Mutating a minibinder against a LacI family regulator

The target is a LacI family transcriptional regulator from Spirochaetia, possibly just one domain of it: MTATGGYQATKTLISRGKIPTAIFCSNDTVAMGVLKALDEAGIHVPNDLSLIGFDNIEATAFTKPALTTIDIPKRDLGRLAVKTLLDRIESKRTFPISVRLPFTLIRRESCKEVADE

The starting minibinder has 73 residues: SLDVQATITPTEDGYEVTLRIETSADFDGDGDDDGVDVDERTITFNVKIDDRLSEEEYIDQFEAAISAFLRSR

Co-folded model of the target and the binder:
Amino acid sequence: MTATGGYQATKTLISRGKIPTAIFCSNDTVAMGVLKALDEAGIHVPNDLSLIGFDNIEATAFTKPALTTIDIPKRDLGRLAVKTLLDRIESKRTFPISVRLPFTLIRRESCKEVADE
Amino acid sequence: SLDVQATITPTEDGYEVTLRIETSADFDGDGDDDGVDVDERTITFNVKIDDRLSEEEYIDQFEAAISAFLRSR
């Protein structure tokens, strides 16, 4: 889904009068399209609606409001993929590998905190 | 936390790498069920075997491919 796709989906949501309290976008680029549509409609982020992206691309620090997002450990993912590949080349028979990795929530300005008081 | 499943499927010229990433926050973010969606976060890319690349060069390429995939969708 693209930024234009996020923009259009959000405009449709607004036109139907169903404004959610939070939107979790599949990536930061979609979130920027969403943010633009919300701004045009006068819906304030984060006061009226919390918005969360995914991937922590550079632009998220420069939006207004700056976008809360999720940083995934790309280098650890790359290492996992390489290790799995090398094992497959060596033995030719490798089961899928599953790991649990931490993520970092990069808190910026686009989400209301639940309990400030 | 992220639950990542890496699957490697042989192809004629190399391998197809699929990383399926799920977050628990996506399903728990239904706080009023006004939130949305979404989807599974699956990253798929193909790797052609090149004996001239070091392990570190492969890691750099995979990291870059993952970043590009996430940025493009």

The site includes a helical stretch of the target from K74 to I89, where charged side chains mix with hydrophobic ones, the strand from I97 to L101, and residues such as F54, D55 and E58. All structures and binding changes here come from computation, with nothing measured in the lab.

Each variant is compared with the parent sequence, meaning the best design so far. The model cannot place the starting design on the target with confidence, so its residues have no known partners.

The first variant is S1R, which puts a long, positive side chain on the binder's N-terminal loop. The predicted effect on binding, judged against the parent sequence, is a reduction. The binder's position remains uncertain, so no contact explains the drop.

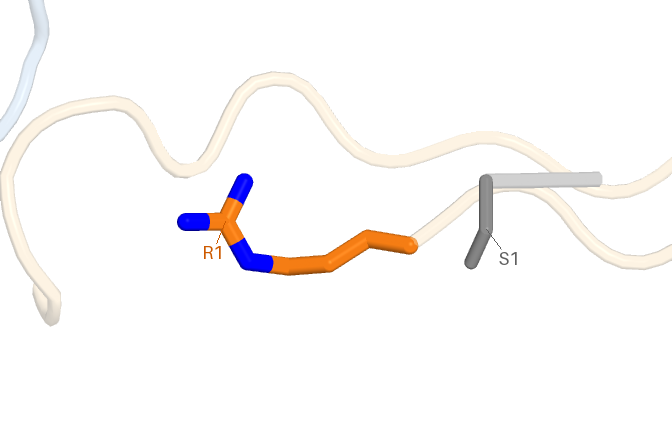
S1R, with the old binder laid onto the new pose and no target residue near enough to draw; close-ups show the old side chain in gray, the new one in orange and target residues in blue. Here and below, any dashes link polar atoms that lie close in one sampled model; a bond that most other predictions lack is treated as absent in the text.

D32E lengthens an acidic loop residue while keeping its charge. The bottom line is that predicted binding is unaffected, and the mutation is not kept. E32 makes no consistent contact with the target, which may be why the extra length matters little.

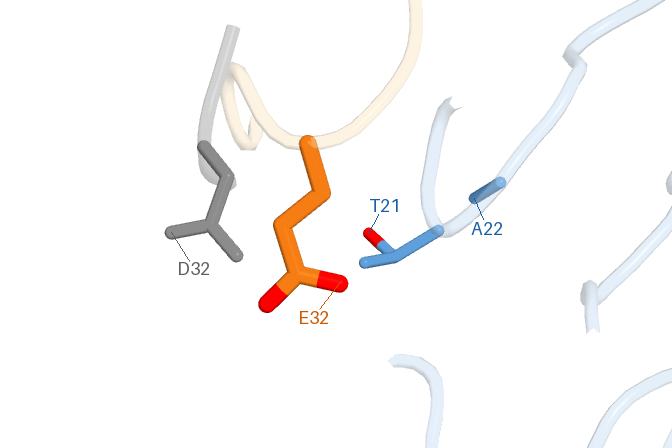
D32E, with target residues T21 and A22.

E56S replaces a glutamate in the binder's helix with a small, uncharged serine. For this binder, the mutation is predicted to be binding-neutral. No reliable pose emerges, and E56 stays.

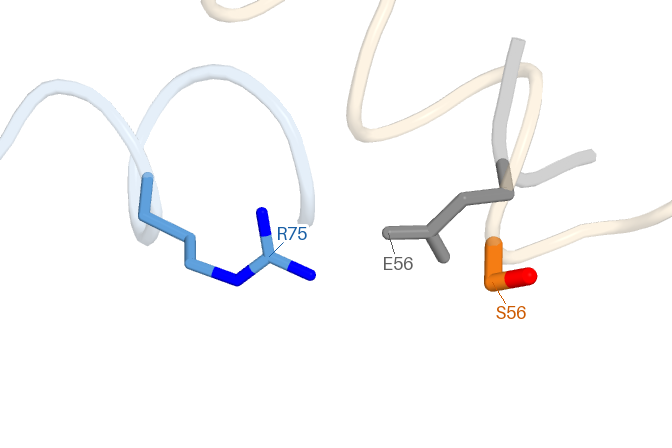
E56S, with target residue R75.

S67A removes a hydroxyl farther along the helix. With it in place, the binder is expected to bind about as before. A67 rests against the target's K74, but a methyl group probably offers too little to matter. The parent sequence is unchanged.

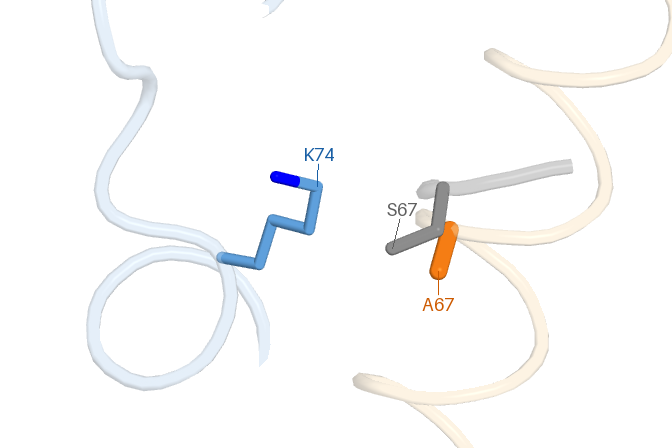
S67A, with target residue K74.

L70P replaces a leucine near the end of the helix with proline. Placed in the parent sequence, it shifts predicted binding unfavorably. There is no dependable pose to inspect, though proline lacks a backbone NH and may disturb the helix.

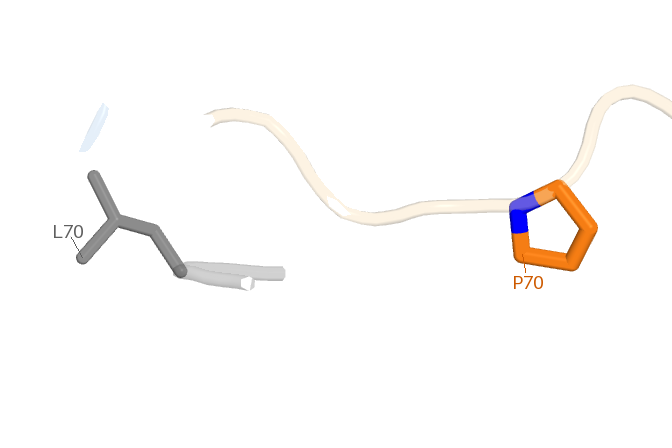
L70P, with the old binder laid onto the new pose and no target residue near enough to draw.

S1L and R73W together put hydrophobic side chains at the binder's two ends. From what the model says, the pair likely diminishes binding. Neither gains identifiable partners, and the loss cannot be assigned to one of them.

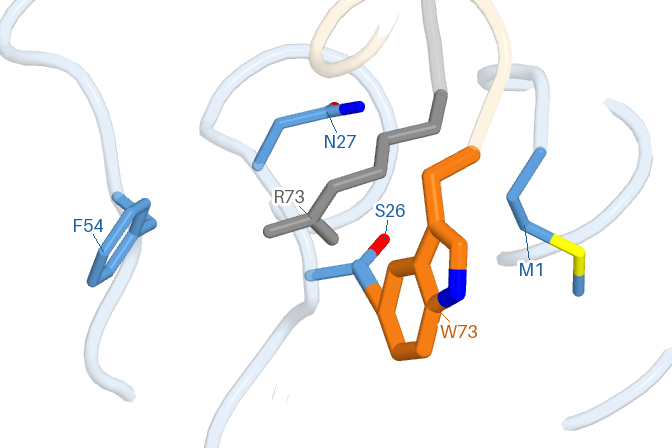
R73W, with target residues M1, S26, N27 and F54.

S1D puts a negative charge at the N-terminus. Its computed effect on binding is a reduction, with the pose still unresolved. Arginine also lowered the prediction here, so a simple preference for one charge seems unlikely.

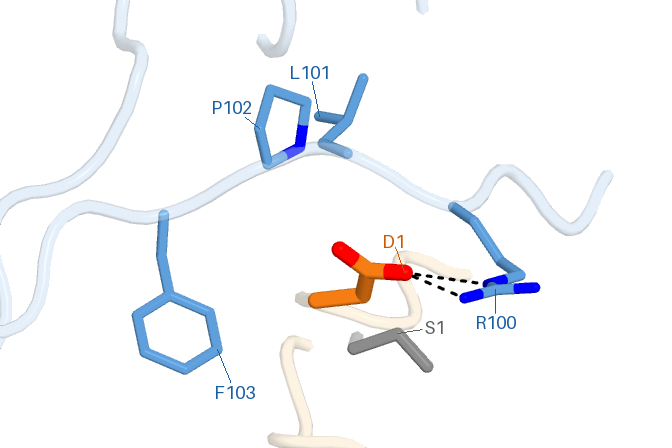
S1D, with target residues R100, L101, P102 and F103.

Y58D exchanges an aromatic ring in the binder's helix for a short acid. The bottom line is poorer predicted binding. No contacts account for it, although aspartate is generally unfavorable in the middle of a helix.

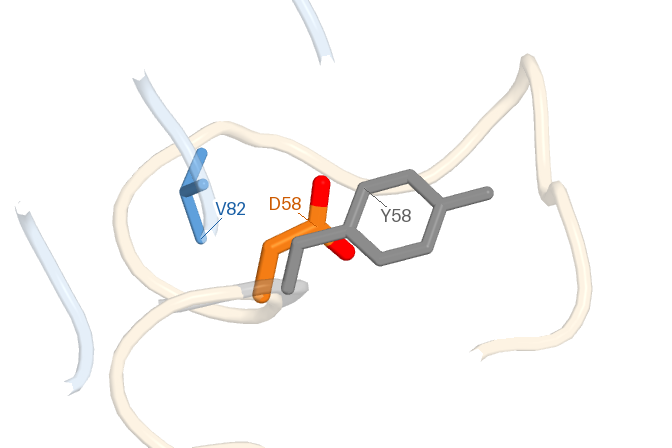
Y58D, with the old binder laid onto the new pose and target residue V82.

A6K and E56R add positive charges to the binder's first strand and helix. For this binder, the combination is predicted to hinder binding. The model finds no convincing placement, and this variant alone cannot separate the two effects.

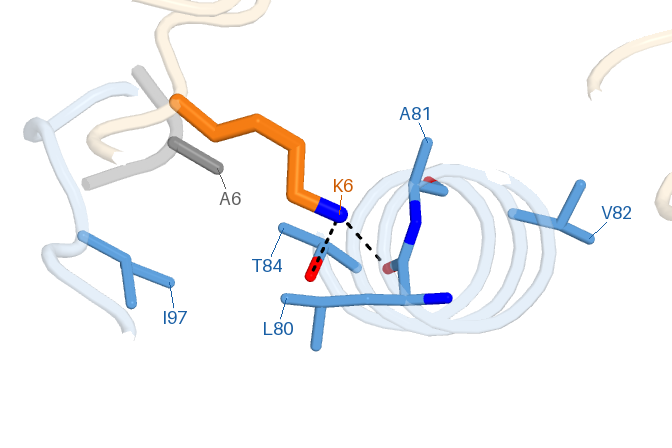
A6K, with target residues L80, A81, V82, T84 and I97.

S1T adds a branch to the N-terminal side chain, while L70H puts a polar ring in the helix. With both, the binder is expected to bind more loosely. Its position is again uncertain, and either mutation could be responsible.

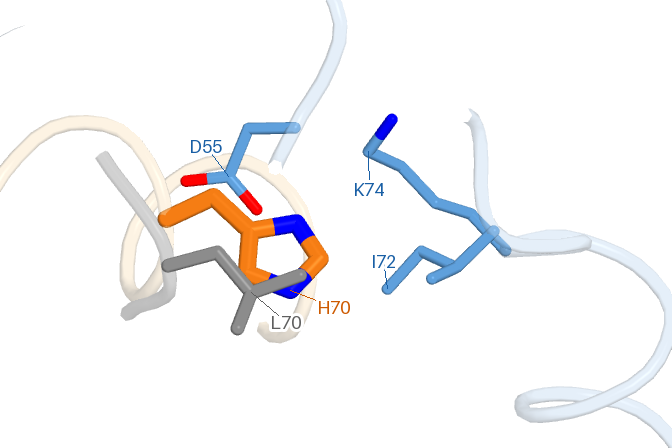
L70H, with target residues D55, I72 and K74.

L2M and L70K replace two leucines, one with a flexible hydrophobic residue and the other with a charged one. In the parent sequence, they shift computed binding unfavorably, without a usable pose. Every variant lacking L70 has fared worse, which suggests that leucine is useful there, though only the proline was tested alone.

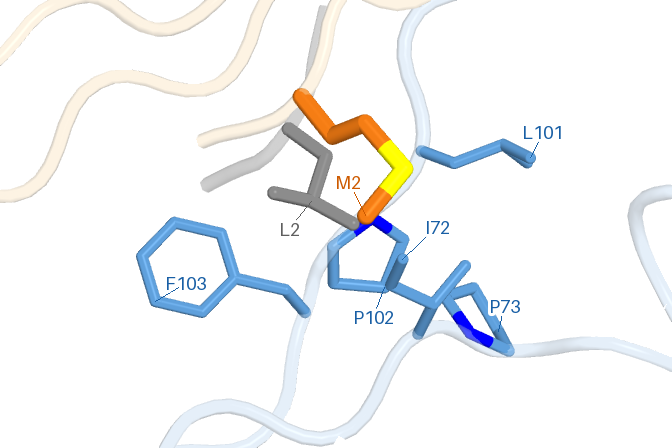
L2M, with target residues I72, P73, L101, P102 and F103.

L19A trims a leucine in the binder's second strand. From what the model says, this likely diminishes binding. No contacts can be read, but losing hydrophobic bulk could cost packing within the binder or against the target.

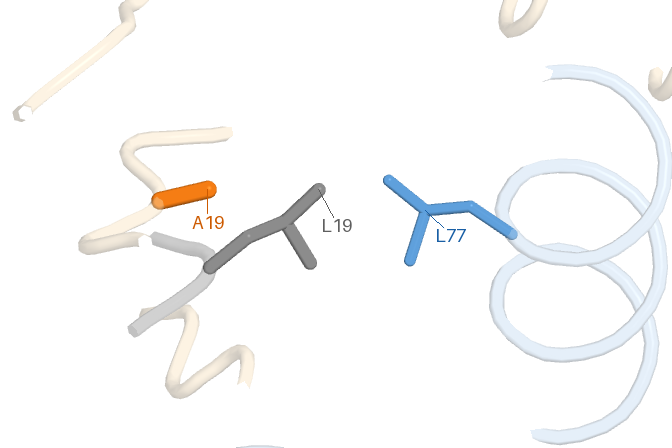
L19A, with target residue L77.

Q5N shortens an amide side chain in the first strand, and E63K reverses a charge in the helix. Their joint effect on predicted binding is neutral, and neither is kept. With the binder still unplaced, this says little about what either position would do in a formed interface.

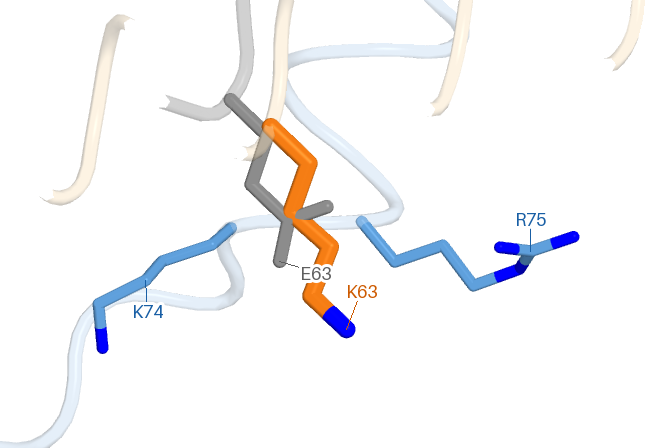
E63K, with target residues K74 and R75.

I8L changes the branching of a first-strand residue, and I49Y puts an aromatic ring in a loop. The bottom line is that computed binding is unaffected. L8 lies against the target's A81 and forms a backbone-to-backbone hydrogen bond with its I97, while Y49 meets its I89. Gaining contacts evidently does not guarantee a better prediction, and the pair is set aside.

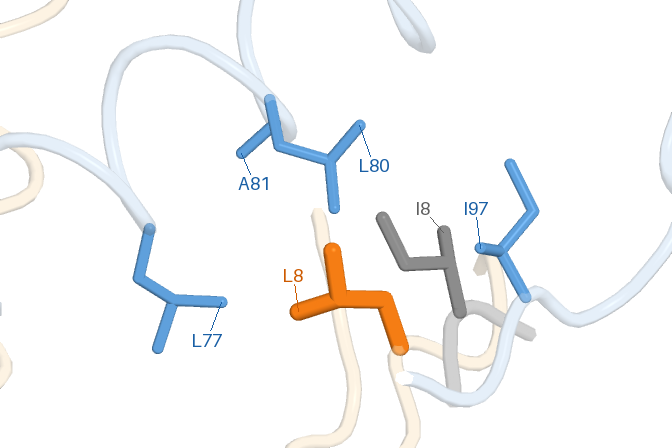
I8L, with the old binder laid onto the new pose and target residues L77, L80, A81 and I97.

A6K now appears alone. For this binder, it is predicted to hinder binding, so the earlier pairing did not need E56R to fare worse. The pose is unresolved, but both results would fit a position with little room for a long, charged side chain.

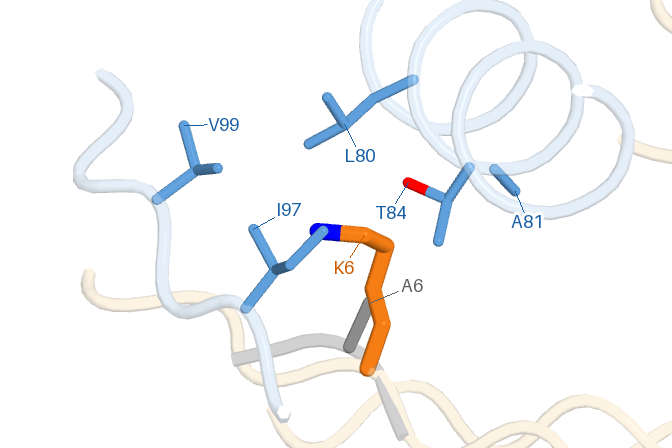
A6K, with target residues L80, A81, T84, I97 and V99.

I8T makes a first-strand residue smaller and polar, and V17I enlarges a hydrophobic residue in the second strand. Neither original residue has assignable contacts. With both mutations, the binder is predicted to bind more tightly, and this variant becomes the parent sequence. T8 sits against the target's T84 and R88, and I17 against its A81 and L85. Threonine plausibly suits those polar neighbors, while isoleucine may better fill the hydrophobic patch beside them. Neither is tested alone, so the credit belongs to the pair.

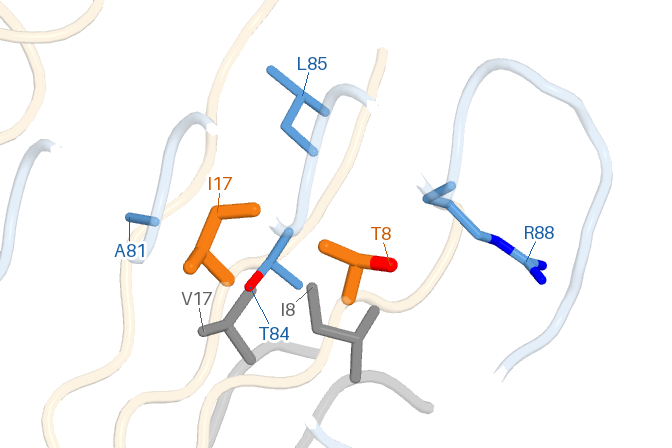
I8T and V17I, with target residues A81, T84, L85 and R88.

S67R replaces a helix serine that, in this parent sequence, only grazes the target's K74. The mutation shifts predicted binding favorably and is carried forward. R67 forms a salt bridge with the target's E58 and lies along K74. The salt bridge probably outweighs the repulsion from the nearby lysine. Alanine, tried in the starting design, also touched K74 but had no charge to offer E58.

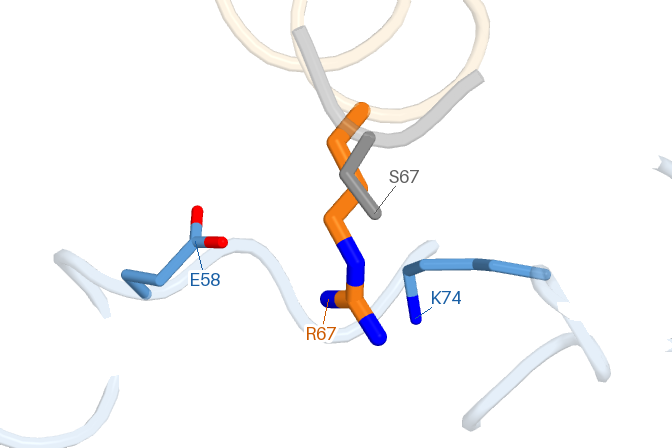
S67R, with target residues E58 and K74.

S1G removes the side chain of the N-terminal serine, which leans on the target's R100. From what the model says, this likely enhances binding, and it joins the parent sequence. G1 only brushes the target's R100, L101 and F103, and the binder's F62 loses contact with the target's G78, so the contacts do not explain the gain. A flexible end without a side chain may let the adjoining strand settle. That would fit the poorer variants carrying larger residues here, though they were made in the starting design and some had a second mutation.

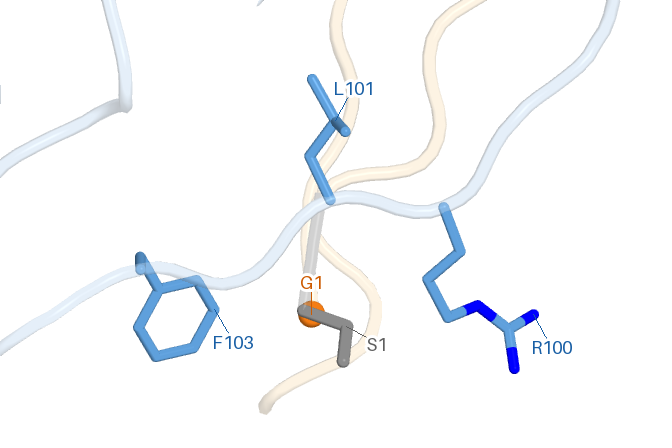
S1G, with target residues R100, L101 and F103.

I66Q puts a polar amide in place of a helix isoleucine that presses against the target's K74 and L77. The predicted effect on binding is a large reduction, and the model can no longer place the binder reliably. Isoleucine probably supplies important hydrophobic packing against the leucine and the lysine's carbon chain, where glutamine would be costly to bury. I66 stays.

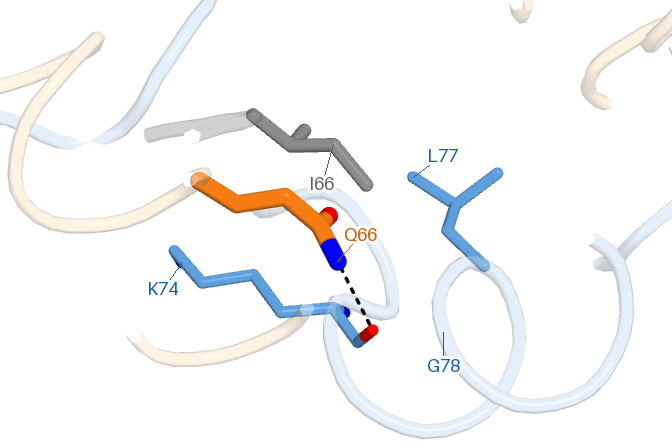
I66Q, with target residues K74, L77 and G78.

The best design carries S1G, I8T, V17I and S67R. It has a confidently modelled interface and is predicted to bind far better than the start: GLDVQATTTPTEDGYEITLRIETSADFDGDGDDDGVDVDERTITFNVKIDDRLSEEEYIDQFEAAIRAFLRSR

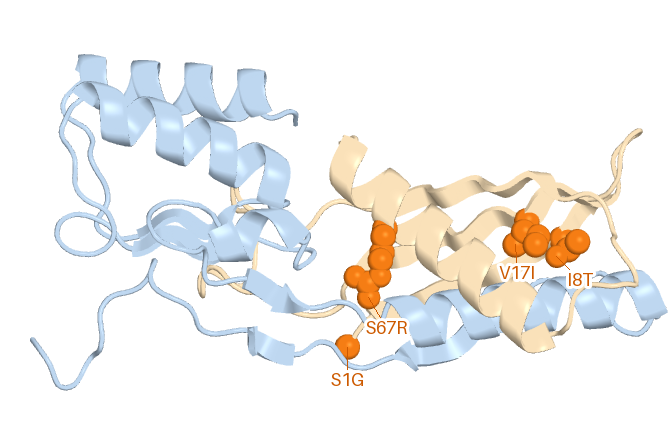
The final complex, with the target in pale blue, the binder in pale orange and side chains that differ from the start as orange spheres.

The predictions favor a binder that pairs with the target's strand while covering the neighboring helix. In the final model, the binder's L2, V4 and A6 form backbone hydrogen bonds with the target's L101, V99 and I97, respectively. A6 also sits against the target's L80 and T84, which may explain why lysine fares poorly there. The binder's T8 hydrogen bonds with the target's T84 and R88, suggesting a small polar residue at that position, alongside isoleucine at 17.

Hydrophobic side chains are favored over the target's L77, A81, V82 and L85, a surface covered by the binder's I17, L19, F62 and I66. Mutations support this most directly at 19 and 66. The binder's L70, against the target's D55, I72 and K74, also appears worth keeping.

Around this core, the model favors complementary charges. The binder's R67 and R71 pair with the target's E58, its R41 and R73 with D55, and its D3 with R100. Its E56, D60 and E63 pair with the target's R75. Of these, only R67 is supported by a gain of its own, and variants changing E56 or E63 were neutral or worse in the unplaced starting design.

The predictions prefer glycine at binder position 1. They argue against charge or bulk there, lysine at 6, shrinking L19, aspartate at 58, proline at 70 and, most strongly, a polar replacement for I66.